# Reading a minibinder interface, mutation by mutation

The target is a pyridoxamine 5'-phosphate oxidase family protein from Mycobacteriaceae, or possibly one domain of it. The site spans helices, strands and loops, and mixes nonpolar surface with charged side chains. The starting design is a 76-residue minibinder with three helices.

Target sequence: MTTFDSDPILELTEYEAWAKLASVTLGRLATSVAGQPEIFPVNFVVQRHTIVLRTAEGTKLLSALINQCVAFEADDHDVYEGWSVIVKGQARVLDDATDIAEAERAQVMPWIPTVKRRFLRITPSAISGRRFRFGGEPDDWSDPS

Starting binder sequence: GRREALEEYLAFYLAFKEKMNKYERYIEKNFTEEEREKFHRKYIDLIDENYLNEREIFEAFVKLAEKFIEEKKRRQ

Co-folded model of the target and the binder:
């Protein structure tokens, strides 16, 4: 039984956070080089509790990954509620054939697959998520039928 | 070509996203915390055990949500 009627913001469990990530295709990758943050919108797919991205060689994103410590964020909302999930971890460019074959299985959005030849995998060290409720109070969702 | 692949993806995405949103709202409104955790755990296990791709992830959500919702309604 949940007692959150006065708190419009609730923490997601770990499995719920991963499930929310699995439900969207666009996120934001944050990097930091010498204290300078950068944010890159990315298409992604979750795979075995990691995040797989596809990008082209020579991108600004690849250059920004000198410091492999990254944050990743995705969110969504409708008229009733929204959520945001943050993953902190390390991003690595995949170079091993087995790792690449595994990442290919994810089929990260086939926008221009013949041009985008590099995979990035974020291995999480932490995941957290929050849910936001809009509109009515939590008790308004009770059906007295 | 690329345009046809994109159009096919968008048609698929639109067809499934509406169902996903509907079932997400039902689950948030009607499941207890324990029931939601069980659903999310099973969903993530399916993705991981089968190396589901993006399309299959959406398909699995809809199929699993329908099962859980039907089971919940049967117990009421």
């Amino acid at each position: 039984m949940t007692t959150f009627d006065s708190d419009p913001i609730l923490e997601l469990t770990e499995y719920e956070a991963w499930a929310k990530l699995a439900s969207v295709t666009l996120g934001r990758l944050a990097t930091s080089v010498a204290g300078q943050p950068e944010i890159f919108p990315v298409n992604f797919v979750v795979q075995r509790h990691t995040i797989v991205l596809r990008t082209a060689e020579g991108t600004k994103l690849l250059s920004a990954l000198i410091n492999q410590c990254v944050a990743f964020e995705a969110d969504d909302h409708d008229v009733y509620e929204g959520w945001s999930v943050i993953v902190k971890g390390q991003a690595r460019v995949l170079d091993d054939a087995t790792d690449i074959a595994e990442a290919e299985r994810a089929q990260v959005m086939p926008w221009i697959p013949t041009v985008k030849r590099r995979f990035l995998r974020i291995t999480p060290s932490a995941i957290s998520g929050r849910r936001f409720r809009f509109g009515g109070e939590p008790d308004d969702w009770s059906d007295p039928s | 070509g690329r345009r046809e692949a994109l159009e096919e993806y968008l048609a698929f995405y639109l067809a499934f996203k509406e169902k996903m949103n509907k079932y997400e709202r039902y689950i948030e409104k009607n499941f207890t915390e324990e029931e939601r955790e069980k659903f999310h755990r099973k969903y993530i296990d399916l993705i991981d055990e089968n190396y589901l791709n993006e399309r299959e992830i959406f398909e699995a959500f809809v199929k699993l949500a329908e099962k859980f919702i039907e089971e919940k309604k049967r117990r009421q």

All structures and effects on binding described here are computed, and none has been measured at the bench. Each round mutates the reference, meaning the best design so far, and mutations carry forward only if the variant ranks higher.

## Side chains of the three helices

Round 1 combines R25K in helix 1 with F58S in helix 3, and the variant ranks lower. Lysine keeps the binder's salt bridge to target Asp78 and adds one to Glu81. Serine, however, gives up the packing of binder Phe58 against target Ser23 and Thr25, and binder Lys17 loses its hydrogen bond to the Ser23 backbone. Removing the ring is a plausible cause, although the two mutations are not tested separately.

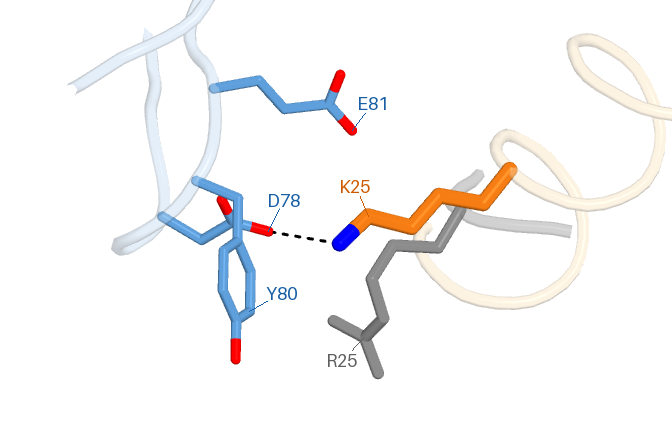
R25K near target Asp78, Tyr80 and Glu81, with the old side chain in gray, the new one in orange and target residues in blue. Dashes in these pictures mark polar contacts in a single prediction; some don't hold up in repeat predictions, and the text doesn't count them.

Round 2 makes R41L in helix 2, a predicted loss. Both side chains rest against target Tyr15, but binder Ile44 no longer touches that ring, and binder Glu37 loses its hydrogen bond to target Thr13. Although binder Lys17 gains a hydrogen bond to target Ser23, leucine may seat helix 2 less well.

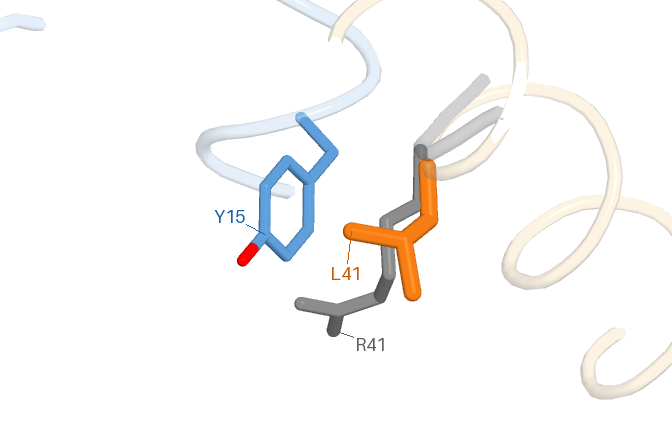
R41L beside target Tyr15.

In round 3, E37Y in helix 2 underperforms badly in silico. Binder Glu37 both touches target Thr13 and hydrogen-bonds to it. With tyrosine, the binder cannot be placed reliably on the target, so there are no new contacts to read. A bulky ring may be a poor substitute for the carboxylate.

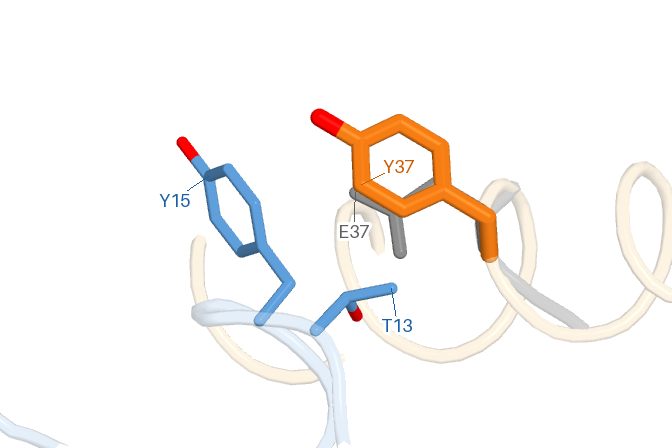
E37Y overlaid on the reference pose, near target Thr13 and Tyr15.

Round 4 tries E37F, which also ranks far lower. Phenylalanine has no side-chain group that could hydrogen-bond to target Thr13, and the complex is again uncertain. The two results suggest that an aromatic ring fits poorly here, with or without a hydroxyl.

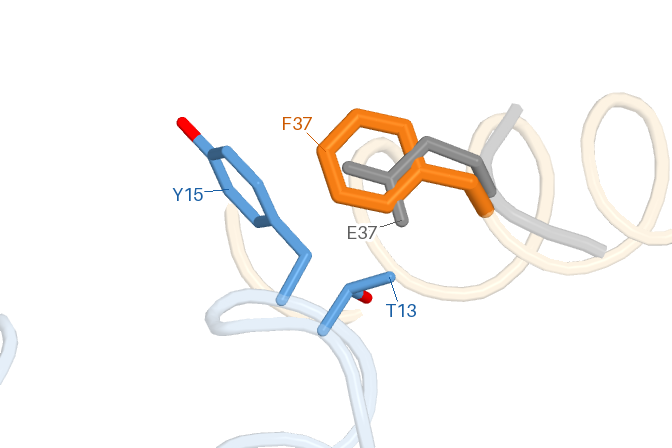
E37F overlaid on the reference pose, near target Thr13 and Tyr15.

## Around the target's Gln107 and Met109

Round 5 introduces L6R in helix 1, and the variant is expected to be a much weaker binder. Binder Leu6 only grazes target Met109, yet arginine leaves no dependable binding arrangement. A charge is probably unwelcome beside the nonpolar Met109 and Trp111 of this target loop.

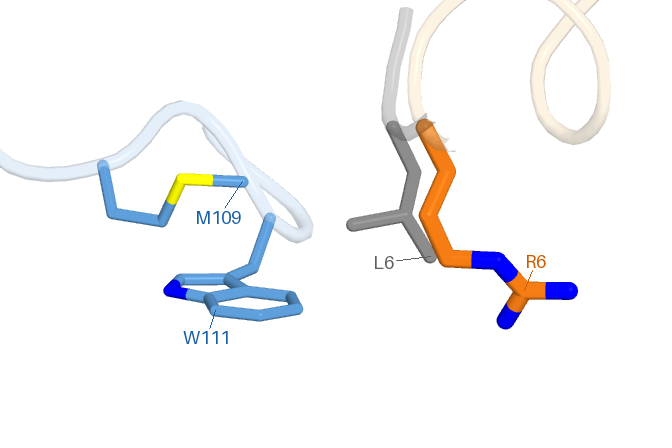
L6R superimposed on the reference pose, with target Met109 and Trp111.

Round 6 pairs Y9H in helix 1 with Y43V in helix 2, for a large predicted loss. In the reference, binder Tyr9 lies against target Met109, while binder Tyr43 covers target Ala19 and Ala22. Both replacements are smaller and might leave these surfaces poorly covered, but the variant's placement is uncertain and neither mutation can be singled out.

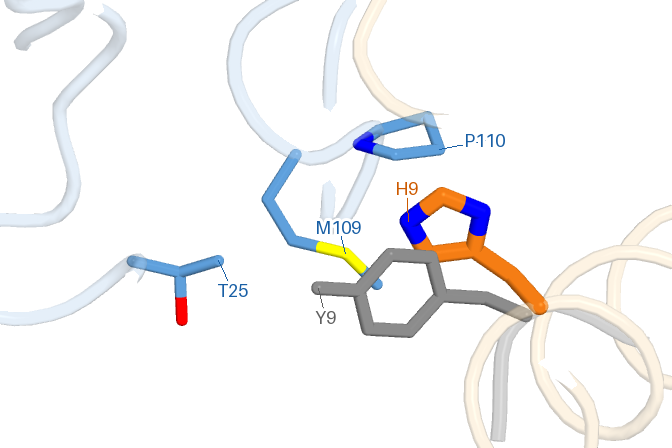
Y9H superimposed on the reference pose, with target Thr25, Met109 and Pro110.

In round 7, Y51N and N53D, both in the loop between helices 2 and 3, are together computed to be highly unfavorable. Binder Tyr51 nestles among target Gln47, Arg48 and Glu102, hydrogen-bonding to Arg48 and Glu102. Binder Asn53 touches target Ala106 and hydrogen-bonds to Gln107. No trustworthy complex emerges for the variant. Asparagine lacks tyrosine's reach and broad face, which could explain the result, though the new charge at position 53 may also contribute.

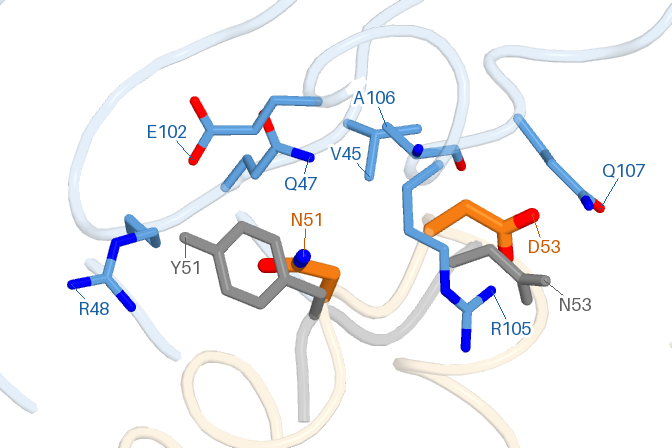
Y51N and N53D overlaid on the reference pose, among target residues including Gln47, Arg48, Glu102 and Gln107.

Round 8 places E54I at the start of helix 3, and it ranks far lower. Binder Glu54 leans on target Thr25 and Val45, and its backbone hydrogen-bonds to that of target Ala106. The variant's position is unresolved. Isoleucine branches close to the main chain, so it might obstruct this close approach of backbones.

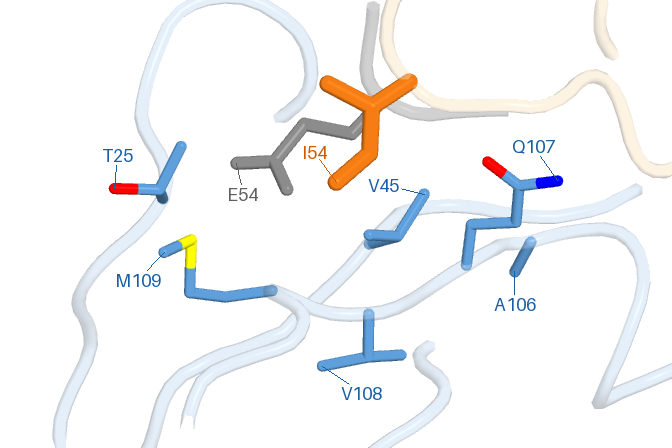
E54I overlaid on the reference pose, with target Thr25, Val45 and Ala106 through Met109.

## Helix 1 and the contacts around it

Round 9 brings Y9Q and E24D to helix 1, and the pair underperforms by a wide margin in silico. In the reference, binder Tyr9 meets target Met109 and binder Glu24 brushes target Ser23. The variant docks differently, with its Gln9 against target Ala34 and its Asp24 touching target Lys60 and hydrogen-bonding to Thr59. These contacts belong to another binding arrangement, so they should not be read as additions to the original interface.

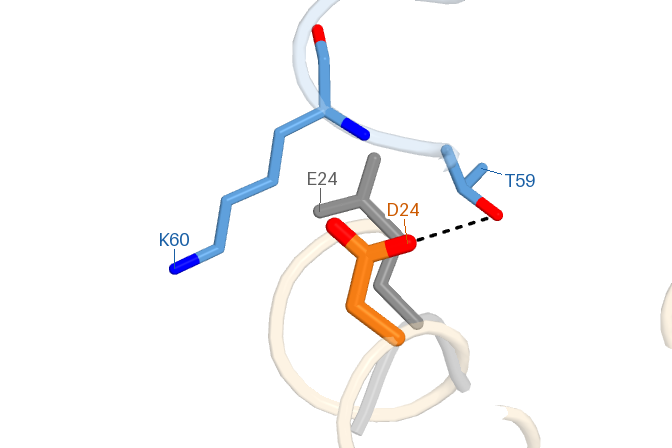
E24D near target Thr59 and Lys60, with the reference binder laid onto the variant's pose.

Round 10 joins K17Q in helix 1 to E37Q in helix 2, and a much weaker binder is expected. Binder Lys17 forms a salt bridge with target Asp76 and a hydrogen bond to the Ser23 backbone, while binder Glu37 engages target Thr13. The variant has no reliable placement. Glutamine can still hydrogen-bond but is neutral, so charge may matter at either position or both.

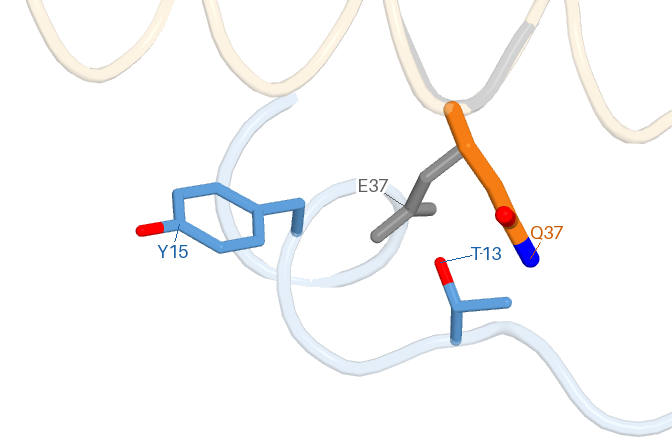
E37Q superimposed on the reference pose, beside target Thr13 and Tyr15.

In round 11, L6P produces a large predicted loss. The light contact of binder Leu6 with target Met109 hardly explains this, and the variant's contacts cannot be established. Proline lacks the backbone amide hydrogen that helices use, so it may distort the part of helix 1 facing the target loop.

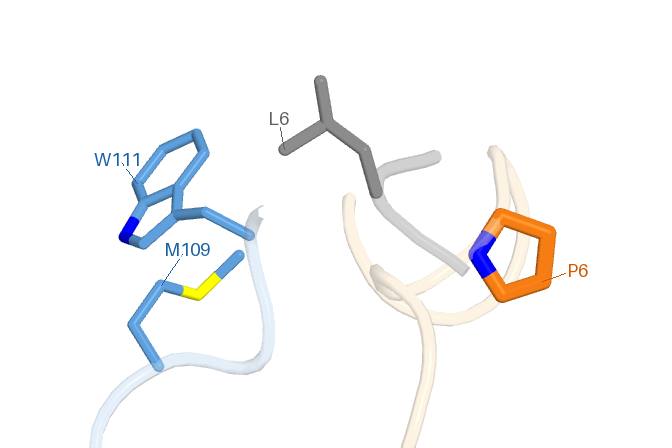
L6P superimposed on the reference pose, beside target Met109 and Trp111.

Round 12 tests M20S with K29Y, both in helix 1, and the design ranks far lower. Binder Met20 rests on target Ser23, and binder Lys29 on target Trp141. Serine would shorten the reach at one position and tyrosine add bulk at the other, but without a credible complex the cause remains open.

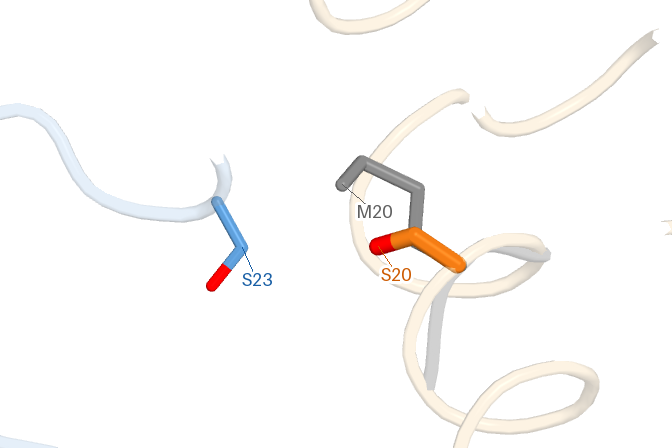
M20S overlaid on the reference pose, next to target Ser23.

Round 13 combines Y9F in helix 1 with Y51P in the loop, which is computed to be strongly unfavorable. How the variant would dock is unclear. Phenylalanine retains a ring that could meet target Met109, whereas proline removes the side chain that reaches target Arg48 and Glu102 and also restricts the backbone. Y51P is the likelier culprit on chemical grounds, but its effect is not isolated.

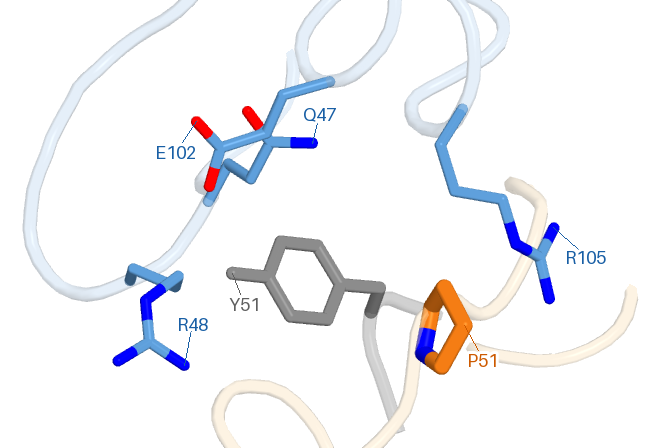
Y51P overlaid on the reference pose, with target Gln47, Arg48, Glu102 and Arg105.

Round 14 combines N21R in helix 1 with H40F in helix 2, and the variant outperforms the reference in silico. Binder Asn21 has no consistent partner, while the longer, positively charged arginine forms a salt bridge with target Asp76. Binder Phe40 covers the same target residues as the histidine it replaces, Tyr15, Glu16 and Ala19, and its less polar ring may suit that helical surface better. Binder Glu37 also gains contact with target Tyr15. Either mutation or both could be responsible, and both pass into the new reference.

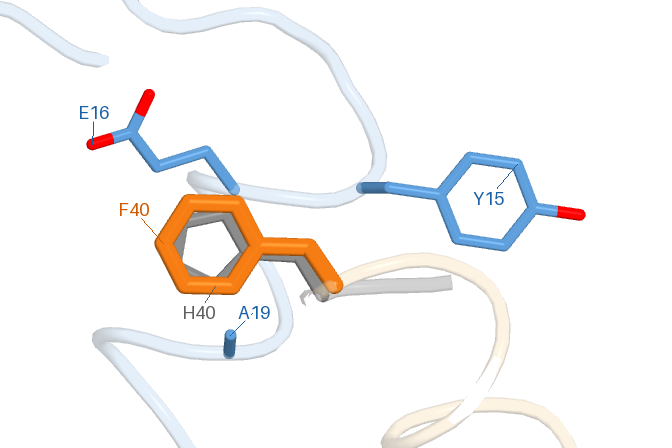
H40F against target Tyr15, Glu16 and Ala19.

## The target loop from Gln107 to Pro113

Round 15 adds A5V in helix 1, and the ranking is essentially unchanged. Binder Ala5 makes no lasting contact, and valine only skims target Pro110, apparently too lightly to matter. The reference keeps alanine.

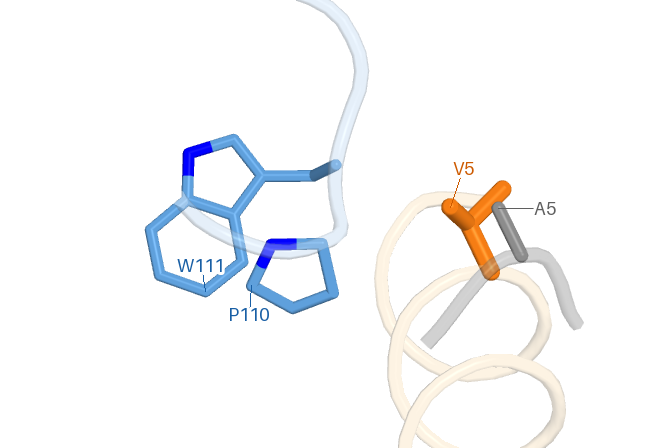
A5V near target Pro110 and Trp111.

Round 16 makes N53T in the binder's loop, a predicted gain. Threonine stays against target Gln107 but gives up asparagine's hydrogen bond to it and the contact with Ala106, so the local contacts do not explain the result.

Changes farther away may contribute. Binder Arg21 gains a hydrogen bond to the backbone of target His77. Binder Asp48 now presses against target His49 and hydrogen-bonds to its backbone instead of that of Arg48. A like-charge encounter between binder Arg36 and target Arg131 disappears, though so does the contact of binder Glu37 with target Tyr15. N53T joins the reference.

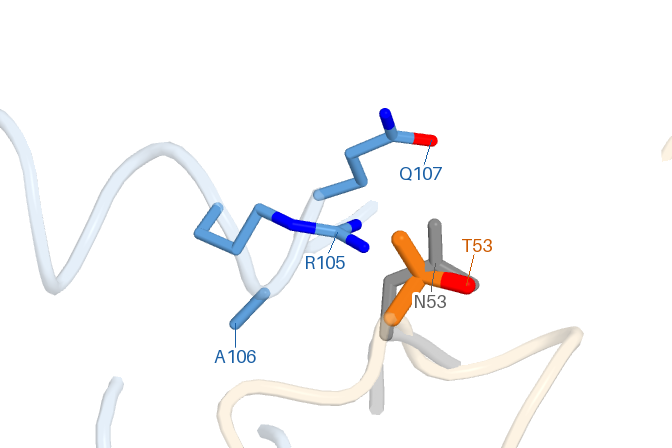
N53T beside target Arg105, Ala106 and Gln107.

Round 17 introduces R2K at the start of helix 1, and the variant ranks far lower. Binder Arg2 hydrogen-bonds to the backbone of target Pro110, whereas lysine finds no stable partner, and binder Leu10 loses contact with target Trp111. Since the charge is preserved, arginine's reach and hydrogen-bonding geometry probably help hold this end of the helix against the loop.

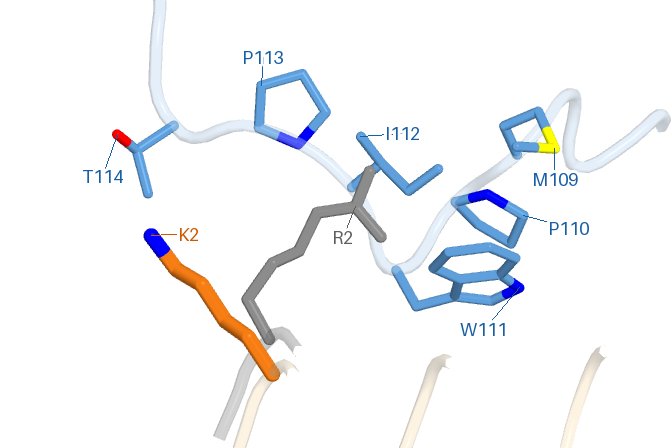
R2K alongside target residues Met109 through Thr114.

## The interface as a whole

The best design is that of round 16, carrying N21R, H40F and N53T. It ranks far higher than the starting design, and its interface is predicted with confidence.

Final binder sequence: GRREALEEYLAFYLAFKEKMRKYERYIEKNFTEEEREKFFRKYIDLIDENYLTEREIFEAFVKLAEKFIEEKKRRQ

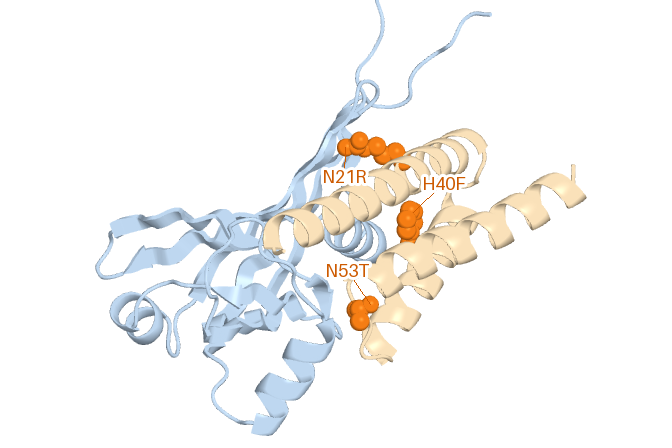
The final complex, with the target in pale blue, the binder in pale orange and side chains that differ from the start as orange spheres.

Along the target helix from Tyr15 to Ser23, the predictions favor a largely nonpolar cover, supplied by binder Met20, Phe40, Tyr43, Ile44, Ile57 and Phe58. At its edge, they prefer hydrogen-bonding glutamate to an aromatic ring at binder position 37, and arginine to leucine at 41. The target's acidic Asp76 and Asp78 are met by long, positive side chains at binder positions 17, 21 and 25, although these positions are tested only in paired mutations.

At the target loop around Met109 and Trp111, the modelled interface relies on binder Arg2 for a hydrogen bond to the backbone, and on Leu6, Tyr9 and Leu10 for nonpolar packing. In and around the binder's own loop, the favored design has Asp48 for hydrogen bonds, Tyr51 for both packing and hydrogen bonds, a compact Thr53, and glutamate rather than isoleucine at 54.

The predictions argue against arginine or proline at binder position 6, and against even the conservative lysine at position 2. Less certainly, because those mutations come in pairs, they also discourage replacing the interface's large aromatic side chains with smaller ones.